Mutating a nanobody against a Mesorhizobium carrier domain-containing protein

A lone tyrosine stood out at the binding site on this carrier domain-containing protein from an unclassified Mesorhizobium, among helices and loops that mixed aliphatic, polar and charged residues. All structures and binding effects here were computed from modelled interfaces, not measured.

Target sequence: MDTLDLLRSALLEECGVEPNTVASSTHLLNDLDIDSLDLLRASYRIERTCGVKLPVQQWIALEYGDAAVEKSPFLVEEVCRYIEGVMNEPPGEKKFGVLGKD

Starting nanobody: QVQLAESGGGLVQAGGSLRLSCAASGRGFFVTPDGWFRQAPGKERDFVAGIGLGSGSTYYADSVKGRFTITRDNYKNTLYLQMDSLKPEDTAVYYCKGKEFNFRRKEFYDVWGQGTLVTVSS

Backbone model:
């Protein structure tokens, strides 16, 4: 399954976002009208579907905190890159996002 | 409801050590603990130590530099304050502060714990 299609499906099912409004350059928080509950439900659906826990709290700290970042972790292309990176990680090396696995 | 829960306070002799902990509860509220403050009787709440949300940079009040160490375990979403070489002047209620993210405004707001008492006797 294409990772972008996985993300689009989660956003449709949990947030009511039409898939063709979601492109690689879309920013999940700035470009979509979703709230915290919507984001949590979508992230939980992704976790159930592909086993990848999204470190949303760390992404919020990176984007809105005191660090300088070159690319927002909430860009669809960056979310997809993160999911693919975790799915391709060798067994026995379980690090999720920057940190903050629950 | 977002809650910060401090623990580790108590009575200790001067020169002793304590480790305070602050855990954020409620996974759906996006709260990150980031600082410690203290309030002695009859005084205002004073900054003790802080840690940057994204950067992890640490900051200390002059009165505690070299004696106190702030750390954060992002995996447990828990903030710590290691307090060494304690003095009677460190006696206070210690408060944990955190940042809650508001998705509508895209801004952080301060949240506070209820405090834990530290008493340092001579």
């Amino acid at each position: 399954m294409d990772t972008l299609d996985l993300l689009r499906s989660a956003l449709l099912e949990e947030c009511g976002v039409e898939p063709n409004t979601v492109a690689s350059s879309t920013h999940l928080l700035n470009d979509l009208d979703i709230d915290s509950l919507d984001l949590l439900r979508a992230s939980y659906r992704i976790e159930r579907t592909c086993g990848v826990k999204l470190p949303v709290q760390q992404w919020i700290a990176l984007e809105y905190g005191d660090a300088a970042v070159e690319k927002s972790p909430f860009l669809v292309e960056e979310v997809c890159r993160y999911i693919e990176g975790v799915m391709n990680e060798p067994p026995g090396e379980k690090k999720f996002g920057v940190l903050g696995k629950d | 409801q977002v809650q910060l829960a401090e623990s580790g306070g108590g009575l200790v002799q001067a020169g002793g050590s304590l480790r305070l902990s602050c855990a954020a509860s409620g996974r759906g509220f996006f709260v990150t603990p980031d600082g410690w403050f203290r309030q002695a009787p009859g005084k205002e709440r004073d900054f003790v130590a802080g840690i940057g949300l994204g950067s992890g940079s640490t900051y200390y009040a002059d009165s505690v530099k070299g004696r106190f160490t702030i750390t954060r375990d992002n995996y447990k979403n828990t903030l710590y304050l290691q307090m060494d070489s304690l003095k009677p002047e460190d006696t206070a209620v210690y408060y944990c502060k955190g940042k809650e993210f508001n998705f509508r405004r895209k801004e952080f707001y301060d949240v506070w714990g209820q405090g834990t008492l530290v008493t340092v006797s001579s």

Numbering ran sequentially along each chain, without an antibody scheme. Every mutation was in the nanobody, and each variant was compared with the baseline, the best design up to that point.

Variant 1. F103P+F108I changed two CDR3 rings: F103 lay against target L29, S36, L39 and I60, and F108 against I60 and Y64. In a word, the prediction was worse, and by far. No reliable pose emerged. Proline may have distorted the loop, or isoleucine may have covered too little of the target's tyrosine.

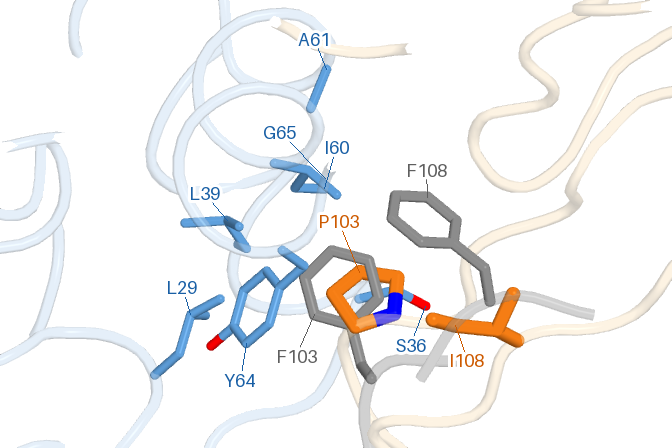
F103P+F108I overlaid on the earlier pose near target L29, I60 and Y64, with old side chains gray, new ones orange and target residues blue. Only one of the repeated predictions is pictured each time, with dashes for its possible hydrogen bonds; the text follows the consensus of the predictions, so the two can differ.

Variant 2. S55T altered a CDR2 serine that hydrogen-bonded to target D66 through both backbone and side chain. Predicted binding resembled that of the baseline, which stayed. Threonine kept the hydroxyl and the bonds, and its extra methyl group brought contact with D66 and A67 to no evident benefit.

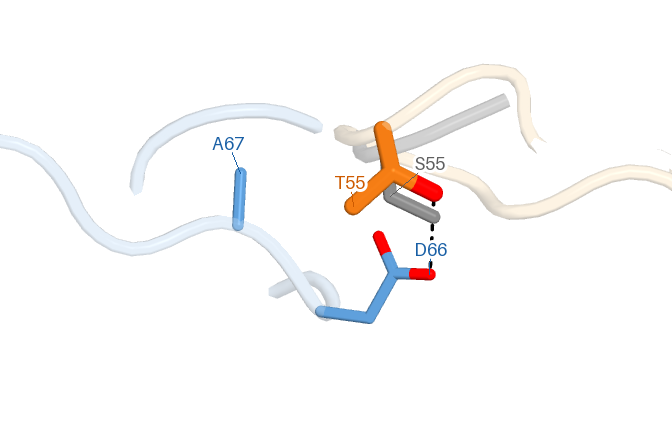
S55T beside target D66 and A67.

Variant 3. F30V+G54D shrank a CDR1 ring touching target S36, L40, V56, Q57 and I60, and replaced a CDR2 glycine whose backbone bonded to D66. This variant was dropped, with far weaker binding expected. Its placement was uncertain. The new aspartate might have repelled D66, though the loss of bulk at position 30 could also have mattered.

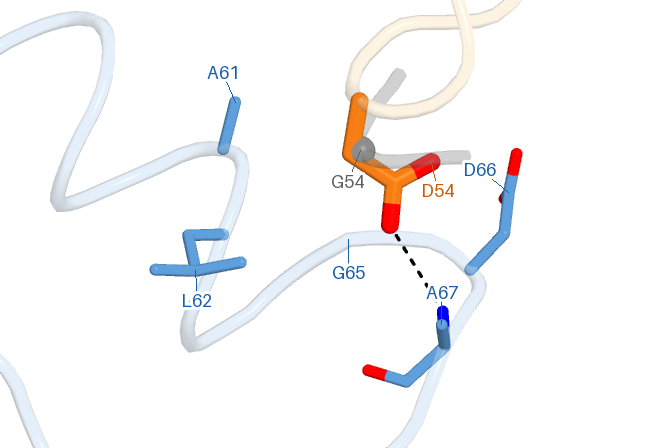
G54D near target A61, L62 and D66.

Variant 4. V31S+K106Q involved CDR1 V31, backbone-bonded to target Q57, and CDR3 K106, which bonded to the backbone of target L29 and leaned on L29 and Y64. The computed verdict was worse. The nanobody adopted a different pose, with Q106 against target P73 and S31 lacking a steady partner. Lysine's long reach may have helped hold the original orientation.

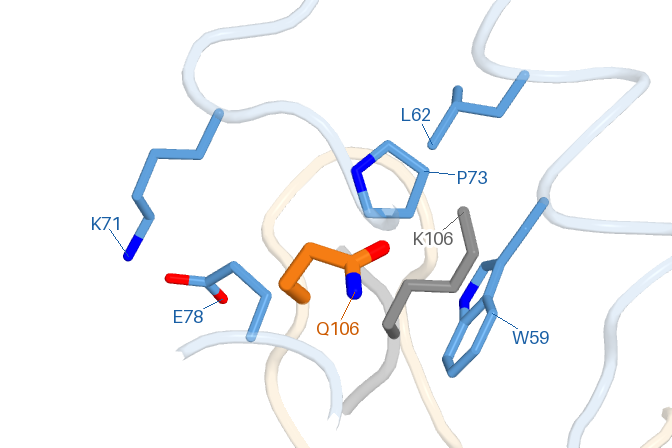
K106Q near target W59, L62 and P73, with the old binder overlaid on the new pose.

Variant 5. K106V+F108L replaced the CDR3 lysine spanning target L29 and Y64, along with the ring beside I60 and Y64. Modelled binding trailed the baseline by a wide margin, and no trustworthy complex formed. Valine could not supply lysine's side-chain hydrogen bond, and leucine offered no aromatic face to Y64. Either loss could have been responsible.

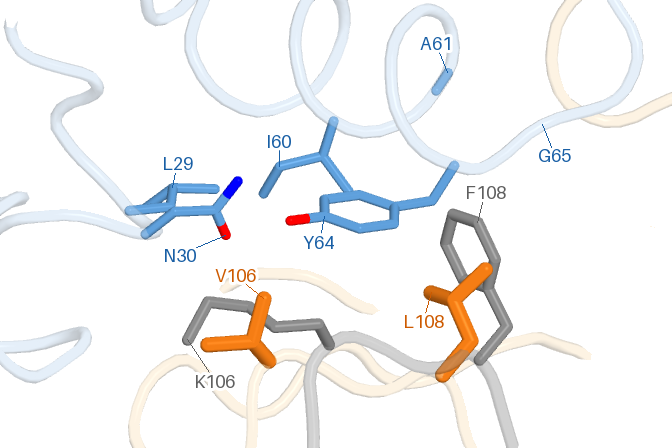
K106V+F108L near target L29, I60 and Y64.

Variant 6. S55N+F101I changed the CDR2 serine bonded to target D66 and another CDR3 ring resting on I60 and Y64. It was discarded as a much poorer predicted binder. The pose was unresolved, but asparagine may have fitted D66 badly, or isoleucine may have left a gap beside Y64.

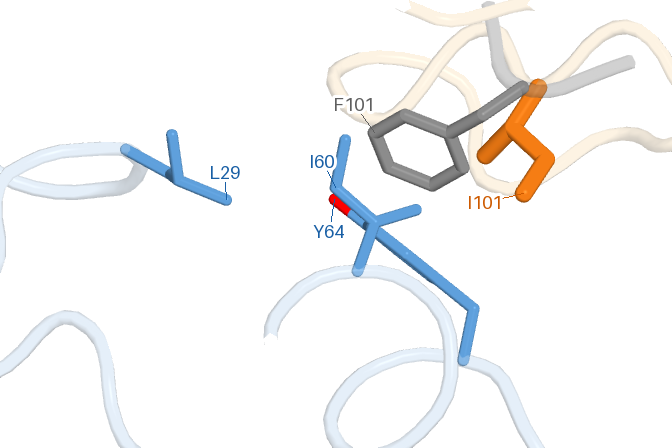
F101I near target L29, I60 and Y64.

Variant 7. G54Y+F103L enlarged the CDR2 glycine bonded to target D66 and trimmed the CDR3 ring touching L29, S36, L39 and I60. The forecast came down to one word, better, and both mutations entered the baseline. Y54 kept the backbone bond while covering target A61, L62 and A67, plausibly burying more nonpolar surface. L103 gave up I60, reached D35 and retained the other contacts.

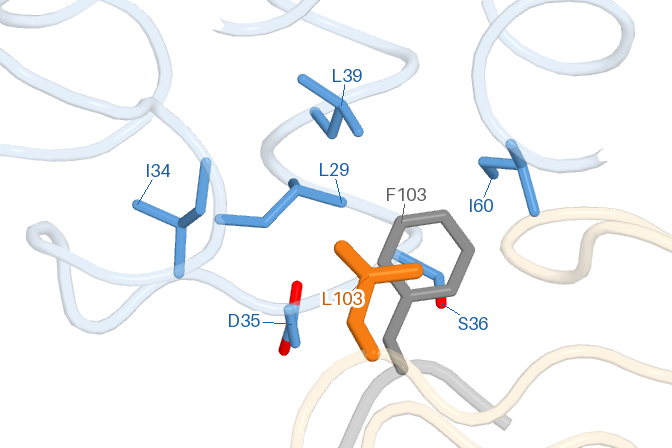
F103L among target L29, D35, S36 and L39.

Variant 8. G28S+D34G changed two CDR1 residues: G28 grazed target S36, L37 and L40, while D34 had no lasting target contact. Predicted binding fell far short of the baseline, with no dependable pose. These sparse contacts did not explain the result, though removing one glycine and adding another could have reshaped the loop.

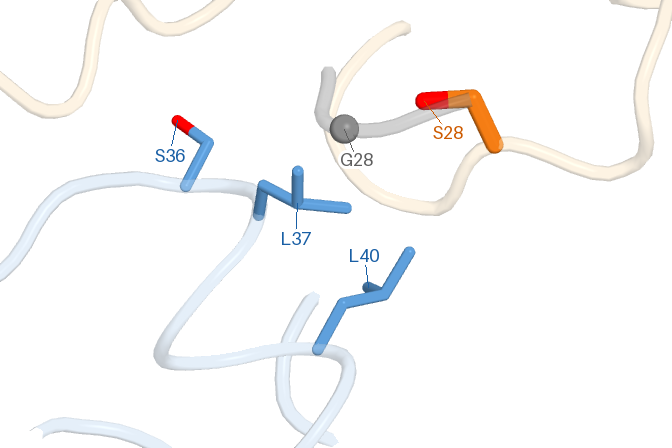
G28S overlaid on the earlier pose near target S36, L37 and L40.

Variant 9. Y54F removed just the hydroxyl from the CDR2 tyrosine, which covered target A61, L62 and A67 and was backbone-bonded to D66. This one was dropped, as it was expected to bind far worse. It found no convincing placement. The hydroxyl apparently mattered, yet it had shown no hydrogen bond to the target, so the reason remained unclear.

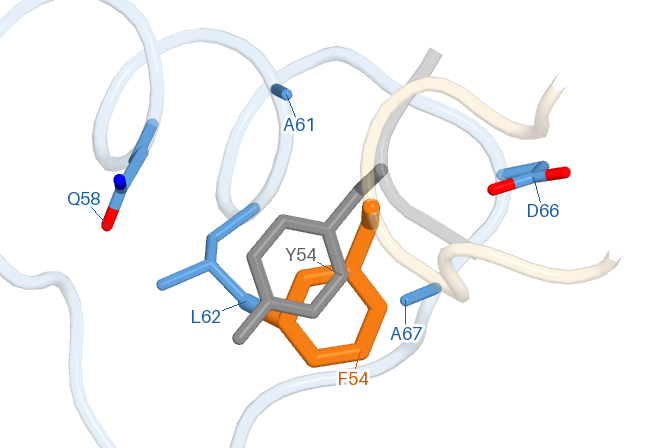
Y54F near target A61, L62, D66 and A67.

Variant 10. Y54V put a short, branched side chain in place of the same ring over target A61, L62 and A67. Summed up, the prediction was much worse. Valine still touched those residues, but the bonds to target D66 from positions 53, 54 and 55 were all lost. Branching close to the backbone may have bent CDR2 away from the aspartate.

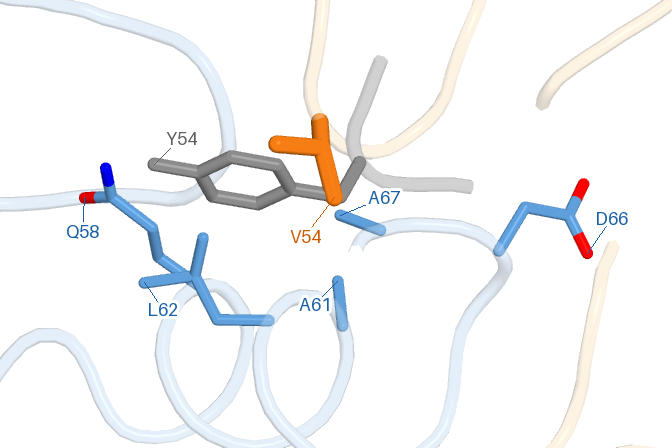
Y54V near target A61, L62, D66 and A67.

Variant 11. Y54F+F108W removed the hydroxyl from the CDR2 ring near target A61 and L62, and enlarged the CDR3 ring against I60 and Y64. Computed binding lagged far behind the baseline, and the pose was indeterminate. Because Y54F alone had done the same, little could be learned about tryptophan.

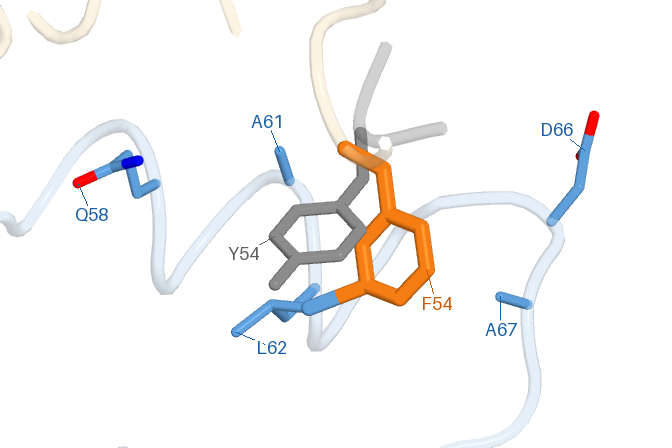
Y54F near target Q58, A61, L62 and D66.

Variant 12. F30W+S55F added bulk at CDR1 F30, then touching target S36, L39, L40, V56 and I60, and at the CDR2 serine bonded to D66. It was set aside, with much weaker binding predicted. W30 lost contact with L40, and F55 touched only A67. Forfeiting the D66 bonds was a likely cost, although tryptophan may also have fitted poorly.

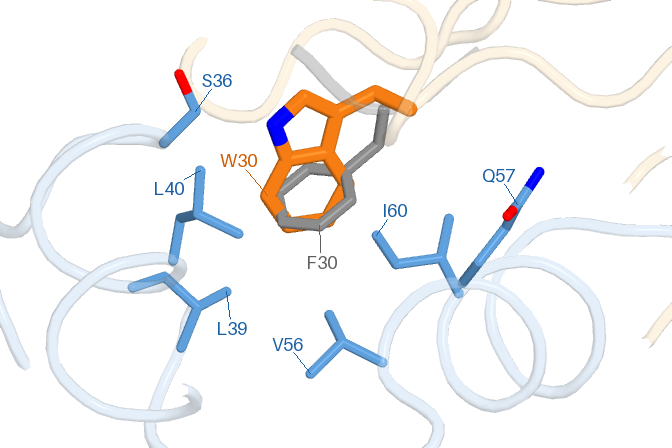
F30W among target S36, L39, V56 and I60.

Variant 13. L103F+F108S restored phenylalanine where CDR3 leucine met target L29, D35, S36 and L39, and removed the ring beside I60 and Y64. The modelled result, put briefly, was far worse. No credible pose remained. Since F103 had been compatible with the starting pose, suspicion fell on the small, polar serine at 108.

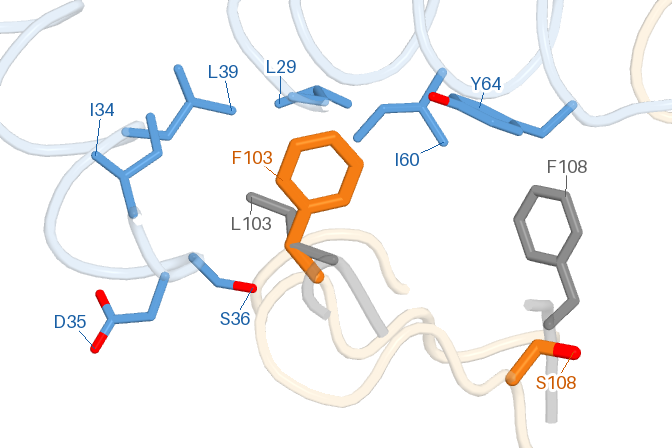
L103F+F108S overlaid on the earlier pose near target L29, L39, I60 and Y64.

Variant 14. T32I+S55T changed CDR1 T32, hydrogen-bonded to target Q57, and CDR2 S55, bonded to D66. Predicted binding surpassed the baseline, and both mutations were carried forward. I32 traded the hydrogen bond for close contact with Q57 and A61, while T55 kept its bonds and pressed against D66 and A67. The earlier neutral S55T hinted that isoleucine's nonpolar bulk helped, but T32I was never tested alone.

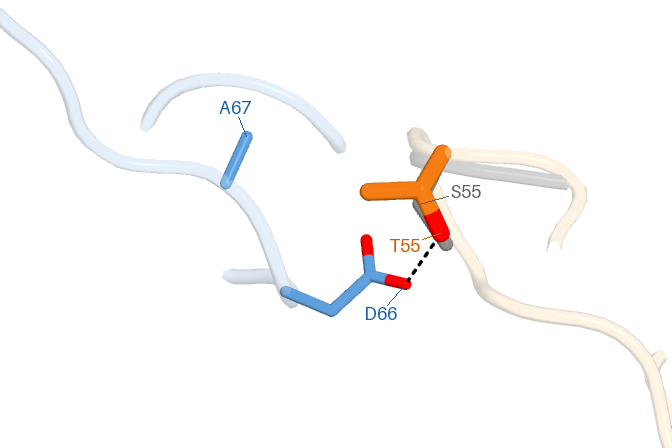
S55T next to target D66 and A67.

Variant 15. F30M+L103I replaced the CDR1 ring contacting target S36, L39, L40, V56, Q57 and I60, and the CDR3 leucine against L29, D35, S36 and L39. No gain and no loss were predicted, so the baseline stood. I103 matched leucine's contacts, whereas M30 retained only S36, and nanobody G28 lost a backbone bond to that serine. Nanobody F29 moved onto target S36, L40 and V56, perhaps compensating.

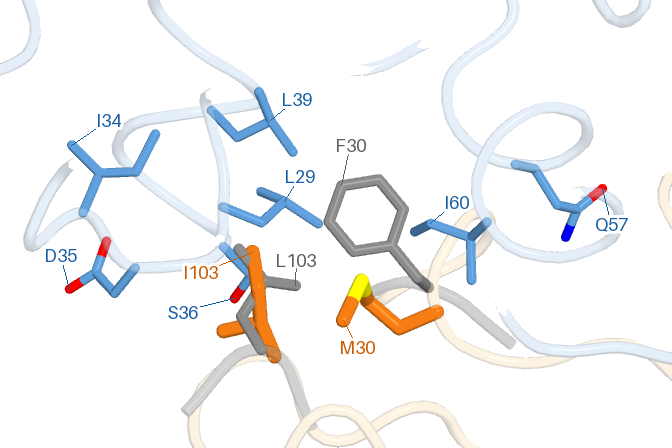
F30M+L103I near target L29, S36, L39 and I60.

Variant 16. F30I placed a branched aliphatic residue where the same CDR1 ring stretched from target S36 and L40 to Q57 and I60. One word described the prediction, better, and this became the baseline. I30 kept S36, L40 and I60. Nanobody V31 and N77 lost their bonds to target Q57, but framework Y75 gained a backbone bond and packing with target K53. The smaller residue may have let the nanobody settle more favorably.

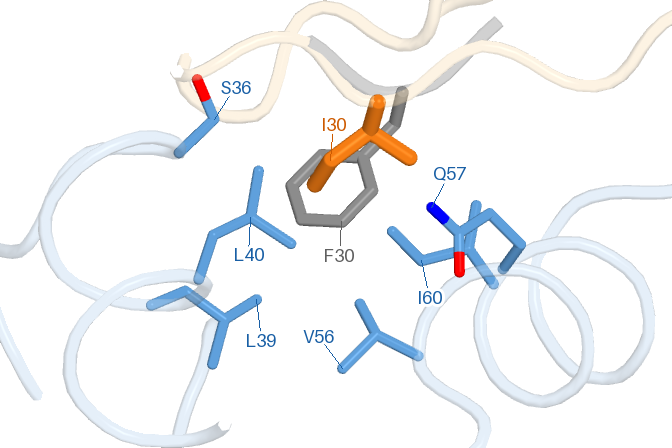
F30I among target S36, L40 and I60.

Variant 17. Y54G+T55S reverted two CDR2 residues: Y54 now covered target A61, L62, A67 and V98, and both bonded to D66. Expected binding trailed the baseline. S55 kept its bonds and nanobody I32 reached target I60, but G54 only brushed the surface, and the backbone bonds from positions 53 and 54 to D66 disappeared. As serine and threonine had performed alike earlier, losing tyrosine was the likelier cause.

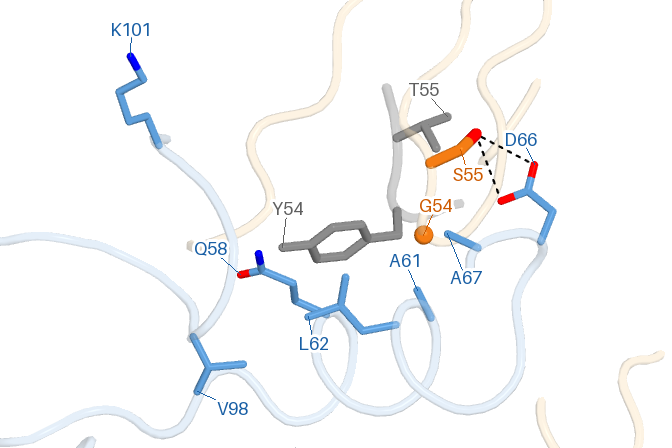
Y54G+T55S near target A61, L62, D66 and V98.

The best design overall was variant 16, carrying F30I+T32I+G54Y+S55T+F103L. It had a confidently modelled interface and was predicted to bind far better than the starting nanobody.

Final sequence: QVQLAESGGGLVQAGGSLRLSCAASGRGFIVIPDGWFRQAPGKERDFVAGIGLYTGSTYYADSVKGRFTITRDNYKNTLYLQMDSLKPEDTAVYYCKGKEFNLRRKEFYDVWGQGTLVTVSS

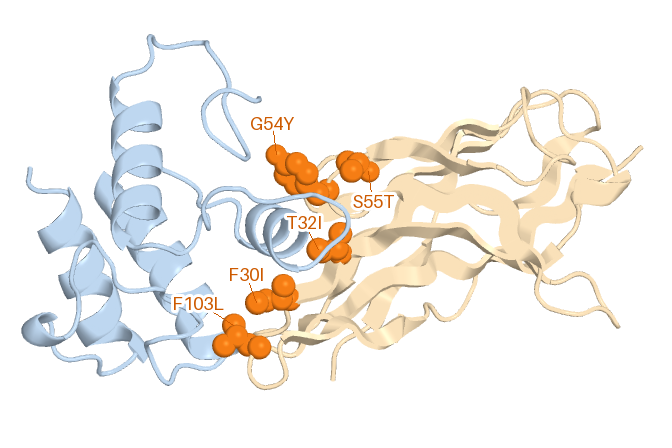
The final complex, with the target pale blue, the nanobody pale orange and side chains that differ from the start as orange spheres.

The predictions favored a binder that covered the target's I60 and Y64 while holding D66 with hydrogen bonds. In CDR3, that meant phenylalanines at 101 and 108, lysine at 106 reaching the target's L29 backbone, and leucine or possibly isoleucine at 103. In CDR2, they favored tyrosine at 54 over target A61 and L62, with serine or threonine at 55 facing D66. In CDR1, isoleucine suited position 30 and probably 32, while framework N74 and Y75 extended the interface to target Q58, K53 and F96.

The clearest choices to avoid were phenylalanine and valine at 54, each predicted to be very harmful alone. The predictions also discouraged replacing G28, F101, K106 or F108, or removing the hydroxyl at 55, although those warnings rested on paired mutations.